# Side-chain swaps in a minibinder against a DUF952 domain-containing protein

The surface covered by the binder on its target, a DUF952 domain-containing protein from Mycobacteriales, comprised one face of a helix near the N-terminus, an adjacent β-strand and a loop toward the C-terminus. The binder was a 76-residue minibinder. Nothing was measured in a laboratory: all structures and outcomes were computed.

Target sequence: MTHPDSTLVHICTAEQWRQAQRAGERLPETYDADGFVHLSSTEQVHLPANRLFAGRTDLVLLYLDRERLGAEVRWEPGVPTDPESMRFPHLYGPLPVVAVTGVCAYRPGPDGRFGTPEDSVRGEFPGDDRGLDA

Starting binder sequence: MSLAERLREKYGLDVEIEPDGDVNVTFKDDQDIKENYKKLKPIAREVDKELGIYFVNIWKRVGDDVEYEFVVPANQ

The two are predicted to dock like this:
């Protein structure tokens, strides 16, 4: 079952993104054990962020063009104990840098929780209306 | 003169180009980013033209460290 209108993202650290840029692809250390790269939709990415990365301030979201991923994406429970209705996109291959359309920092809000990010990143600084109000 | 040195001179920004091909611009704070924002797309285009590197990483100083902010693609 696919979510054709969902915007896909990948959580990693800024340093992992720099490593991916140099290598041409992102292959998480867990790939050998899992067999896939963990992705999320923008509507759900706060769930793994709050579950797995609480307190982290070094995370980024890689926004992805699903047509450039180059491998199968299956919607499956994120961990074996998740209910069948809680499905996340899993990429069954390395995540190619050519699929990345934008990157932005992903930080918790003032309450310490990660929120739902924008459906797209324009590759621009937050508040990119450039102070046109001035 | 290296591309990084030319860009630092031309735009007055802290541009670093790593030997392995990642390009980074570091700002002092959010106001520094806002004041210089319009320079970033031209920088990304020059980097792409000269080196074929499509993304420029944007960082902000926090004490003795830096925090990632966003990426600027050359086209889009």
């Amino acid at each position: 079952m696919t979510h054709p209108d969902s915007t896909l993202v990948h959580i990693c650290t800024a340093e992992q993104w720099r490593q991916a840029q140099r290598a041409g692809e992102r292959l998480p250390e867990t790939y050998d054990a899992d067999g896939f790269v963990h992705l999320s939709s923008t509507e759900q990415v706060h769930l793994p962020a709050n579950r797995l990365f609480a307190g982290r301030t070094d995370l980024v979201l890689l926004y992805l063009d699903r047509e450039r991923l180059g491998a199968e994406v299956r919607w499956e429970p994120g961990v074996p104990t998740d209910p069948e209705s809680m499905r996340f996109p899993h990429l069954y291959g390395p995540l190619p840098v050519v699929a990345v359309t934008g990157v932005c920092a992903y930080r918790p809000g003032p309450d310490g929780r990660f929120g739902t990010p924008e459906d797209s990143v324009r590759g621009e600084f937050p508040g990119d209306d450039r102070g046109l109000d001035a | 003169m290296s591309l990084a040195e030319r860009l630092r001179e031309k735009y007055g920004l802290d541009v670093e180009i790593e030997p392995d091909g990642d390009v980074n611009v570091t700002f002092k704070d959010d106001q520094d980013i806002k004041e210089n924002y319009k320079k970033l797309k031209p920088i990304a285009r020059e980097v792409d033209k000269e080196l074929g590197i499509y993304f420029v990483n944007i960082w902000k100083r926090v004490g003795d460290d830096v925090e990632y902010e966003f990426v600027v693609p050359a086209n889009q």

Each trial made one or two swaps in the template, meaning the best design up to that point. A variant replaced the template only if it ranked higher.

## Trial 1: N57D and E69K

Binder Asn57 hydrogen-bonded to target Trp17 and Gln21, while binder Glu69 formed a backbone hydrogen bond with target Ala105 and a salt bridge with Arg107. Introduced together, N57D and E69K were a predicted setback for binding. The variant could not be placed reliably on the target. Aspartate lacks the amide's hydrogen-bond donor, and lysine would face a like charge, so either swap may have been responsible.

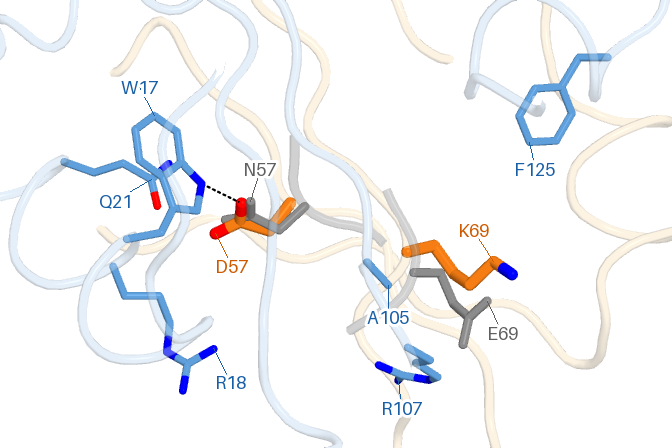
N57D and E69K near target Trp17, Gln21, Ala105 and Arg107, with old side chains gray, new ones orange and target residues blue. The close-ups each come from a single predicted structure, whose polar contacts are dashed; a bond that most other predictions lack is treated as absent in the text.

## Trial 2: I33E

Ile33, in the binder's second helix, rested against target Phe125. In predicted binding, I33E versus the template gave a large advantage to the template. No dependable bound arrangement emerged. A carboxylate was probably a poor substitute for a hydrocarbon beside an aromatic ring.

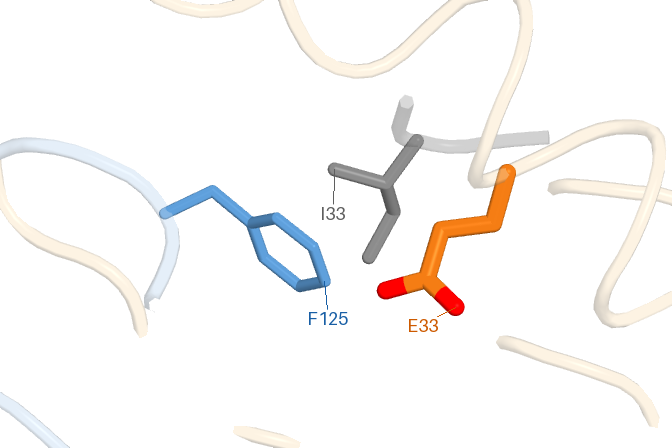
I33E beside target Phe125, with the variant superimposed on the template's pose.

## Trial 3: G21N and Y68F

Binder Gly21, in the second strand, had no persistent target contact. Binder Tyr68, in the fourth, lay among target Ala14, Trp17, Val60 and Val103, hydrogen-bonding to Trp17 and, through its backbone, to Arg107. According to the prediction, the G21N and Y68F variant bound far better than the template, and it became the new template.

Phe68 gave up the hydrogen bond to target Trp17, kept the other contacts and added Cys104 and Ala105. Binder Val71 also reached target Trp17. This largely nonpolar pocket plausibly preferred a ring without a hydroxyl. Binder Asn21 stayed clear of the target, but its contribution was not separated from that of Y68F.

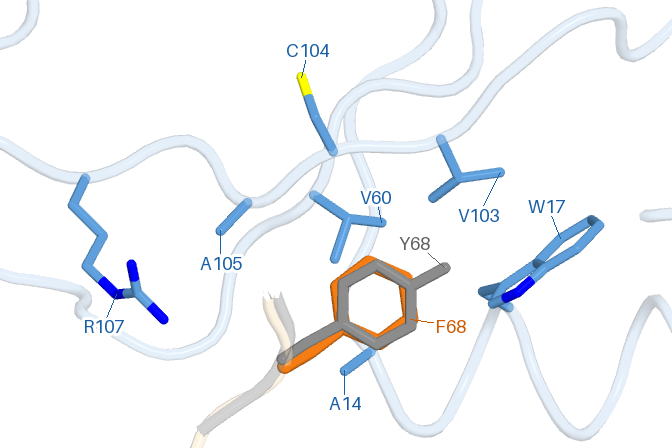
Y68F among target Ala14, Trp17, Val60, Val103, Cys104 and Ala105.

## Trial 4: F70V

Phe70, in the binder's fourth strand, lay against target Phe125. With F70V in place, the binder appeared to underperform the template by a wide margin in computed binding. Val70 only grazed target Val103, Cys104 and Arg130, and was probably too short to replace the contact between the rings.

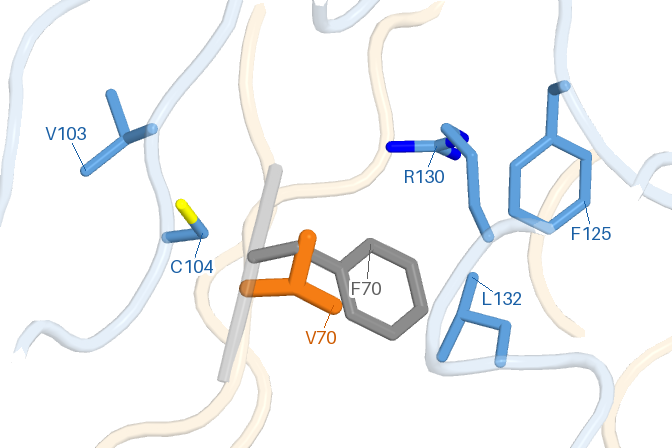
F70V with target Val103, Cys104, Phe125 and Arg130.

## Trial 5: E67D and E69D

Binder Glu67 and Glu69 both formed salt bridges from the fourth strand to target Arg107. Should E67D and E69D be made, the prediction ran, recognition of the target would deteriorate sharply. Asp67 kept its bridge, but Asp69 retained only the backbone bond to target Ala105, and binder Trp59 lost target Ala14. Reduced reach at position 69 was a plausible cause, although neither swap was tested alone.

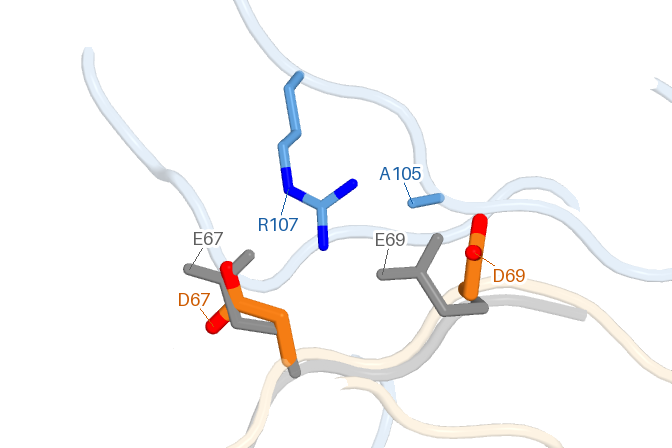
E67D and E69D beside target Ala105 and Arg107.

## Trial 6: F55R and F70I

Phe55, in the binder's third strand, covered target Trp17, Val100 and Thr101, and binder Phe70 met target Phe125. The upshot for F55R with F70I was that predicted binding deteriorated greatly. The complex was too uncertain for contacts to be read. Charge on a mostly nonpolar patch, or the loss of either ring, could have been the cause.

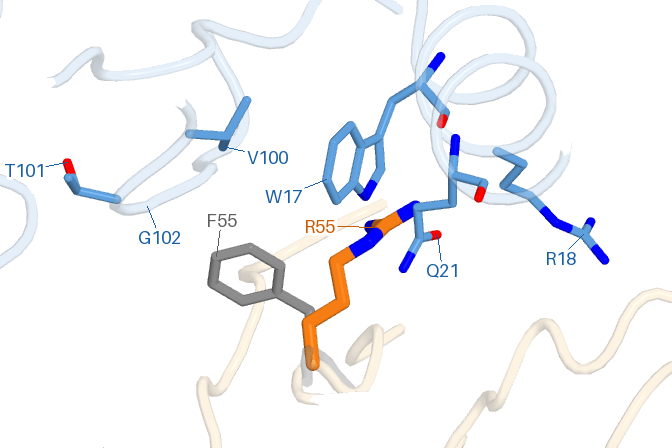
F55R near target Trp17, Val100 and Thr101, with the variant superimposed on the template's pose.

## Trial 7: V71I

Binder Val71 paired its backbone with target Val103 and touched Trp17, Gly102 and Val103. Introduced into this binder, V71I was a large setback for predicted binding. Ile71 made the same contacts, so these did not explain the result. There may have been too little room for an extra carbon beside the paired strands.

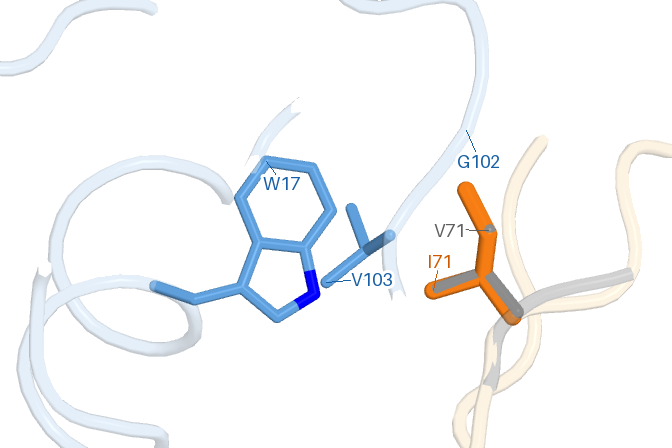
V71I against target Trp17, Gly102 and Val103.

## Trial 8: D20W and F55T

Asp20, in a binder loop, formed a salt bridge with target Arg22, and binder Phe55 lay over target Trp17, Val100 and Thr101. Setting D20W with F55T against the template, the computed advantage in binding went heavily to the template. The variant had no well-defined position on the target. Threonine may have covered too little of the patch around target Trp17, though the bulky tryptophan in the loop could also have contributed.

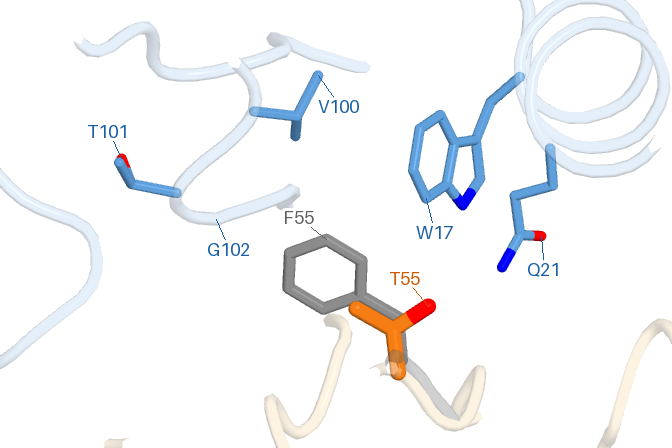
F55T near target Trp17, Val100 and Thr101, with the variant overlaid on the template's pose.

## Trial 9: F55Q

F55Q alone replaced the binder ring that covered target Trp17, Val100 and Thr101. According to the prediction, this variant bound far worse than the template. It yielded no trustworthy complex. Together with the arginine and threonine variants, this single swap suggested that position 55 needed a large nonpolar side chain.

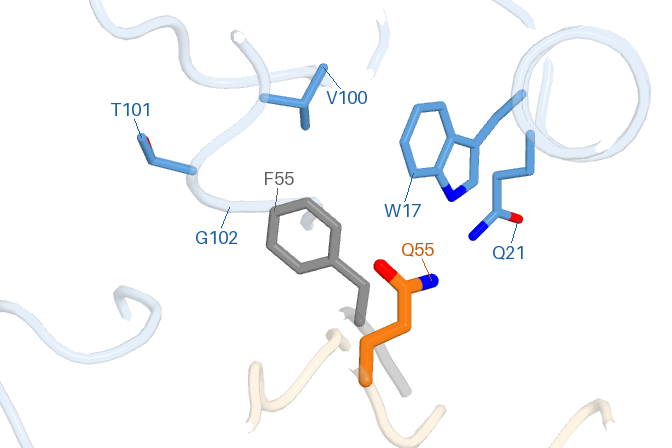
F55Q with target Trp17, Gln21, Val100 and Thr101.

## Trial 10: I33E

I33E was repeated on the template carrying G21N and Y68F, where binder Ile33 still touched target Phe125. With the swap in place, modelled binding fell far short of the template's. Glu33 made no lasting target contact, although binder Tyr37 picked up target Pro126. Loss of nonpolar cover on target Phe125 was again the likely cost.

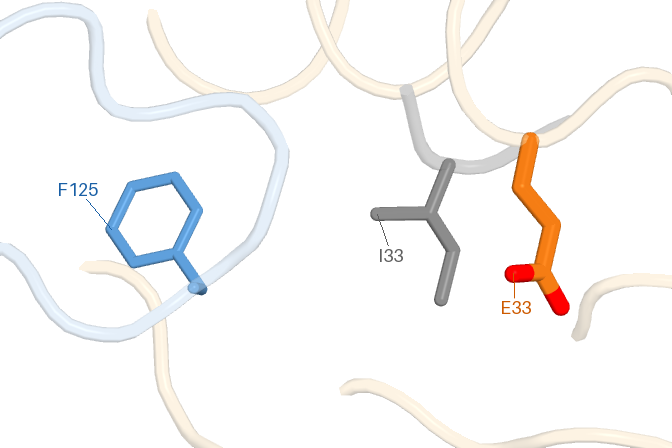
I33E next to target Phe125.

## Trial 11: F68I and E69D

Binder Phe68 filled the pocket between the target's helix and strand, and binder Glu69 engaged target Ala105 and Arg107. Were F68I and E69D made, recognition of the target was expected to deteriorate severely. No reliable pose was obtained. A β-branched isoleucine may have fitted the pocket poorly, and aspartate may again have fallen short of target Arg107, but the effects could not be separated.

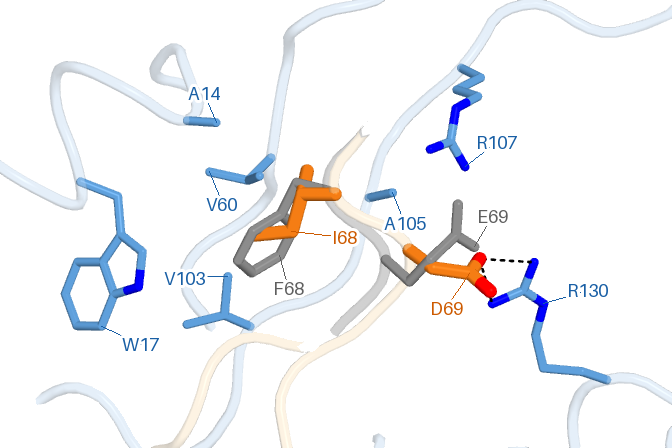
F68I and E69D with target Ala14, Trp17, Val60, Ala105 and Arg107.

## Trial 12: P73I

Pro73, late in the binder's fourth strand, had no consistent contact with the target. The takeaway for P73I was that predicted binding improved, and the swap was carried forward. Ile73 lay against target Thr101, and binder Phe55 gained target Val97, while binder Trp59 lost target Ala14. Added packing may have helped, as may isoleucine's greater compatibility with a β-strand.

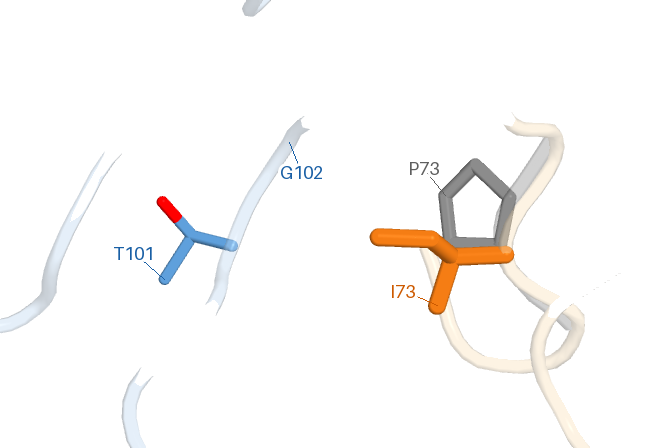
P73I beside target Thr101 and Gly102.

## Trial 13: K34Q

Lys34, in the binder's second helix, only brushed target Gly127. Introduced into this binder, K34Q was about neutral for predicted binding and was not retained. Gln34 touched target Phe125, apparently adding little to a ring that other binder residues already covered.

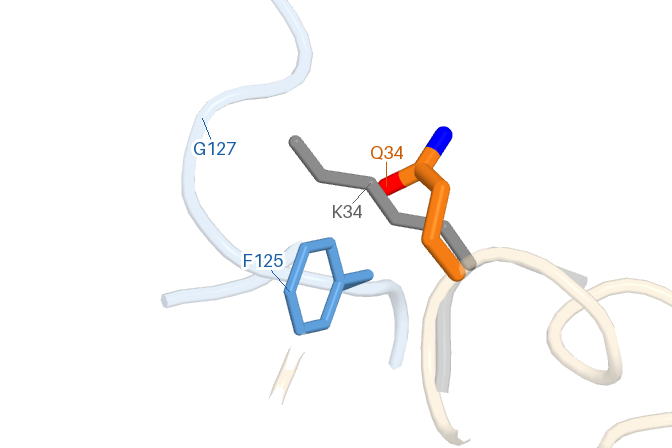
K34Q near target Phe125 and Gly127.

## Trial 14: Y37M and F68L

Binder Tyr37, in the second helix, touched target Phe125, and binder Phe68 occupied the pocket beside target Trp17. Y37M with F68L versus the template was roughly a tie in computed binding, and the template stayed. Met37 touched target Phe125 and Asp128. Leu68 kept the backbone bond to target Arg107 but packed against only Ala14 and Val60. Both nonpolar replacements may have been adequate, or one may have offset the other.

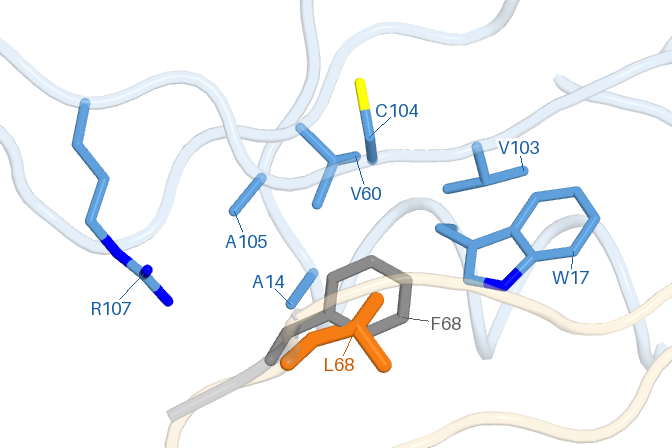
F68L among target Ala14, Trp17, Val60, Val103 and Arg107.

## Trial 15: D20F

Binder Asp20 lay against target Arg22 and formed a salt bridge with it. According to the prediction, the D20F variant bound much like the template, which was kept. Phe20 still lay along the arginine, suggesting that the bridge was dispensable or that ring packing compensated for it.

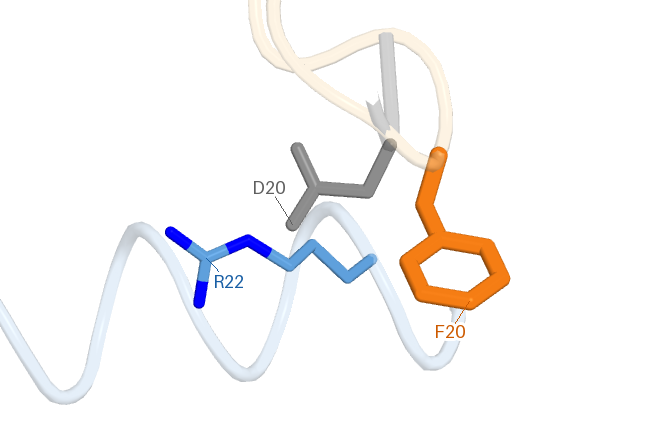
D20F beside target Arg22.

## Trial 16: D22V

Asp22, in the binder's second strand, formed salt bridges with target Arg18 and Arg22. With D22V in place, the binder was predicted to outbind the template, and it took over that role.

Val22 nestled against target Gln21 and Arg22, binder Glu18 now bridged to both arginines, and binder Trp59 regained target Ala14. The likely benefit was new packing from a strand-favoring residue, while a nearby acid preserved the charge pairing.

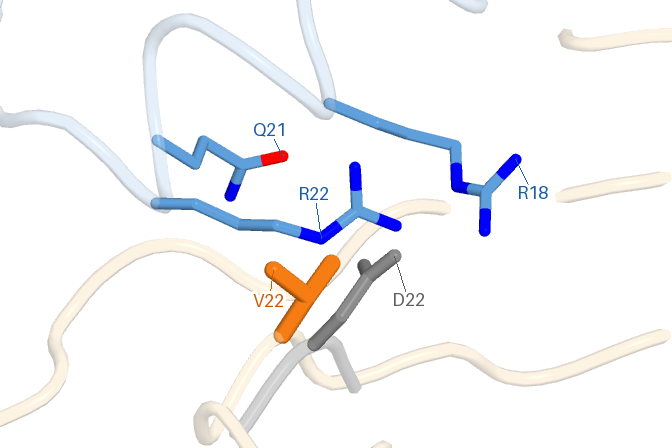
D22V with target Arg18, Gln21 and Arg22.

## Trial 17: V22D and F68L

Binder Val22 touched target Gln21 and Arg22, and binder Phe68 spanned the pocket from target Ala14 to Ala105. Should V22D and F68L be made, recognition of the target was predicted to deteriorate.

The binder shifted on the target. Asp22 recovered its bridges to target Arg18 and Arg22, but binder Glu18 and Asp20 lost theirs, and Leu68 packed against only target Ala14 and Val60. New contacts from binder Lys34, Phe70 and Gln76 evidently did not compensate. Undoing D22V could account for the decline, though leucine may have shared in it.

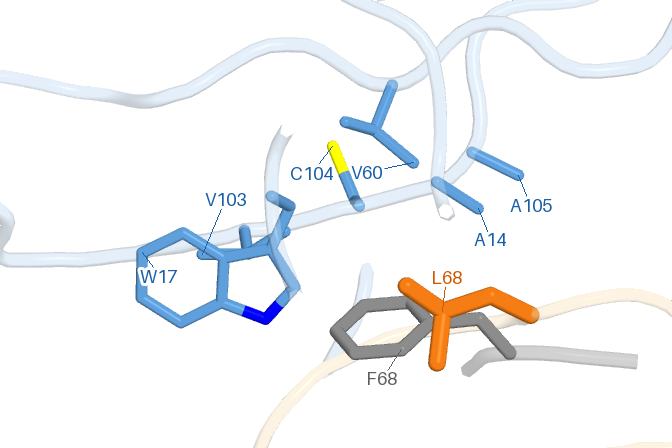
F68L with target Ala14, Trp17, Val60, Val103, Cys104 and Ala105.

## Trial 18: D20F and V71S

Binder Asp20 bridged to target Arg22, and binder Val71 sat against target Trp17, Gly102 and Val103. The result for D20F with V71S was that modelled binding held about steady, and neither swap was kept.

Phe20 lay on target Arg22, while Ser71 preserved the backbone pairing with target Val103 and hydrogen-bonded to Trp17. Binder Tyr37 and Phe70 gained target Leu132 and Cys104, respectively. Position 71 seemed to accept a smaller polar residue more readily than a larger nonpolar one.

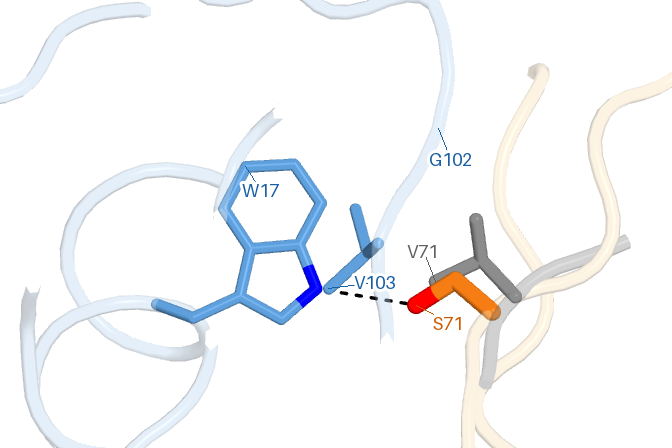
V71S against target Trp17, Gly102 and Val103.

## Trial 19: E18H and F68I

Glu18, in the binder's first strand, bridged to target Arg18 and Arg22, and binder Phe68 filled the pocket beside target Trp17. Introduced together, E18H and F68I were a major setback for predicted binding. The binder's placement was too uncertain to describe. Loss of the acid, a poor fit of isoleucine, or both may have been responsible.

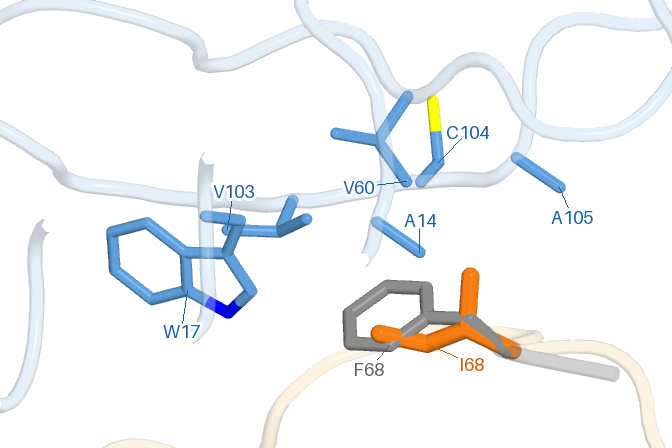
F68I among target Ala14, Trp17, Val60 and Val103.

## The design with G21N, D22V, Y68F and P73I

The best design overall carried G21N, D22V, Y68F and P73I. It was predicted to bind far better than the starting design, and its interface was modelled with confidence.

Final binder sequence: MSLAERLREKYGLDVEIEPDNVVNVTFKDDQDIKENYKKLKPIAREVDKELGIYFVNIWKRVGDDVEFEFVVIANQ

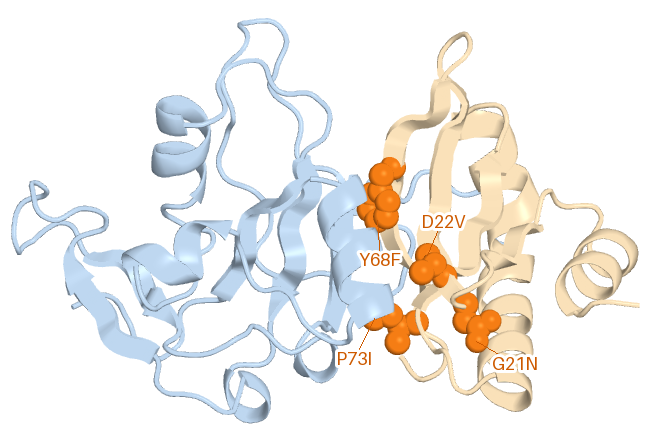
The final complex, with the target pale blue, the binder pale orange and the side chains changed by G21N, D22V, Y68F and P73I as orange spheres.

## What the target wanted from a binder

The predictions favored a binder strand paired through the backbones of positions 69 and 71 with target Ala105 and Val103, flanked by nonpolar side chains. Binder Phe55 and Phe68 lay against target Trp17, while binder Ile33 and Phe70 covered target Phe125. At position 68, tested only in paired swaps, phenylalanine featured in the best designs, leucine was tolerated in one pairing, and both isoleucine variants fared badly. Position 71 suited a side chain no larger than valine, and position 73 favored isoleucine over proline.

Around this core, the best design set binder Glu67 and Glu69 against target Arg107, binder Asn57 against target Trp17 and Gln21, and binder Glu18 against target Arg18 and Arg22, although none of these was tested alone. Not every salt bridge was needed: valine outranked aspartate at binder position 22, and position 20 accepted phenylalanine.

The predictions argued against charge at binder position 33, polar residues at 55, a small side chain at 70 and added bulk at 71. Less directly, they also disfavored shortening or reversing the acids that faced target Arg107.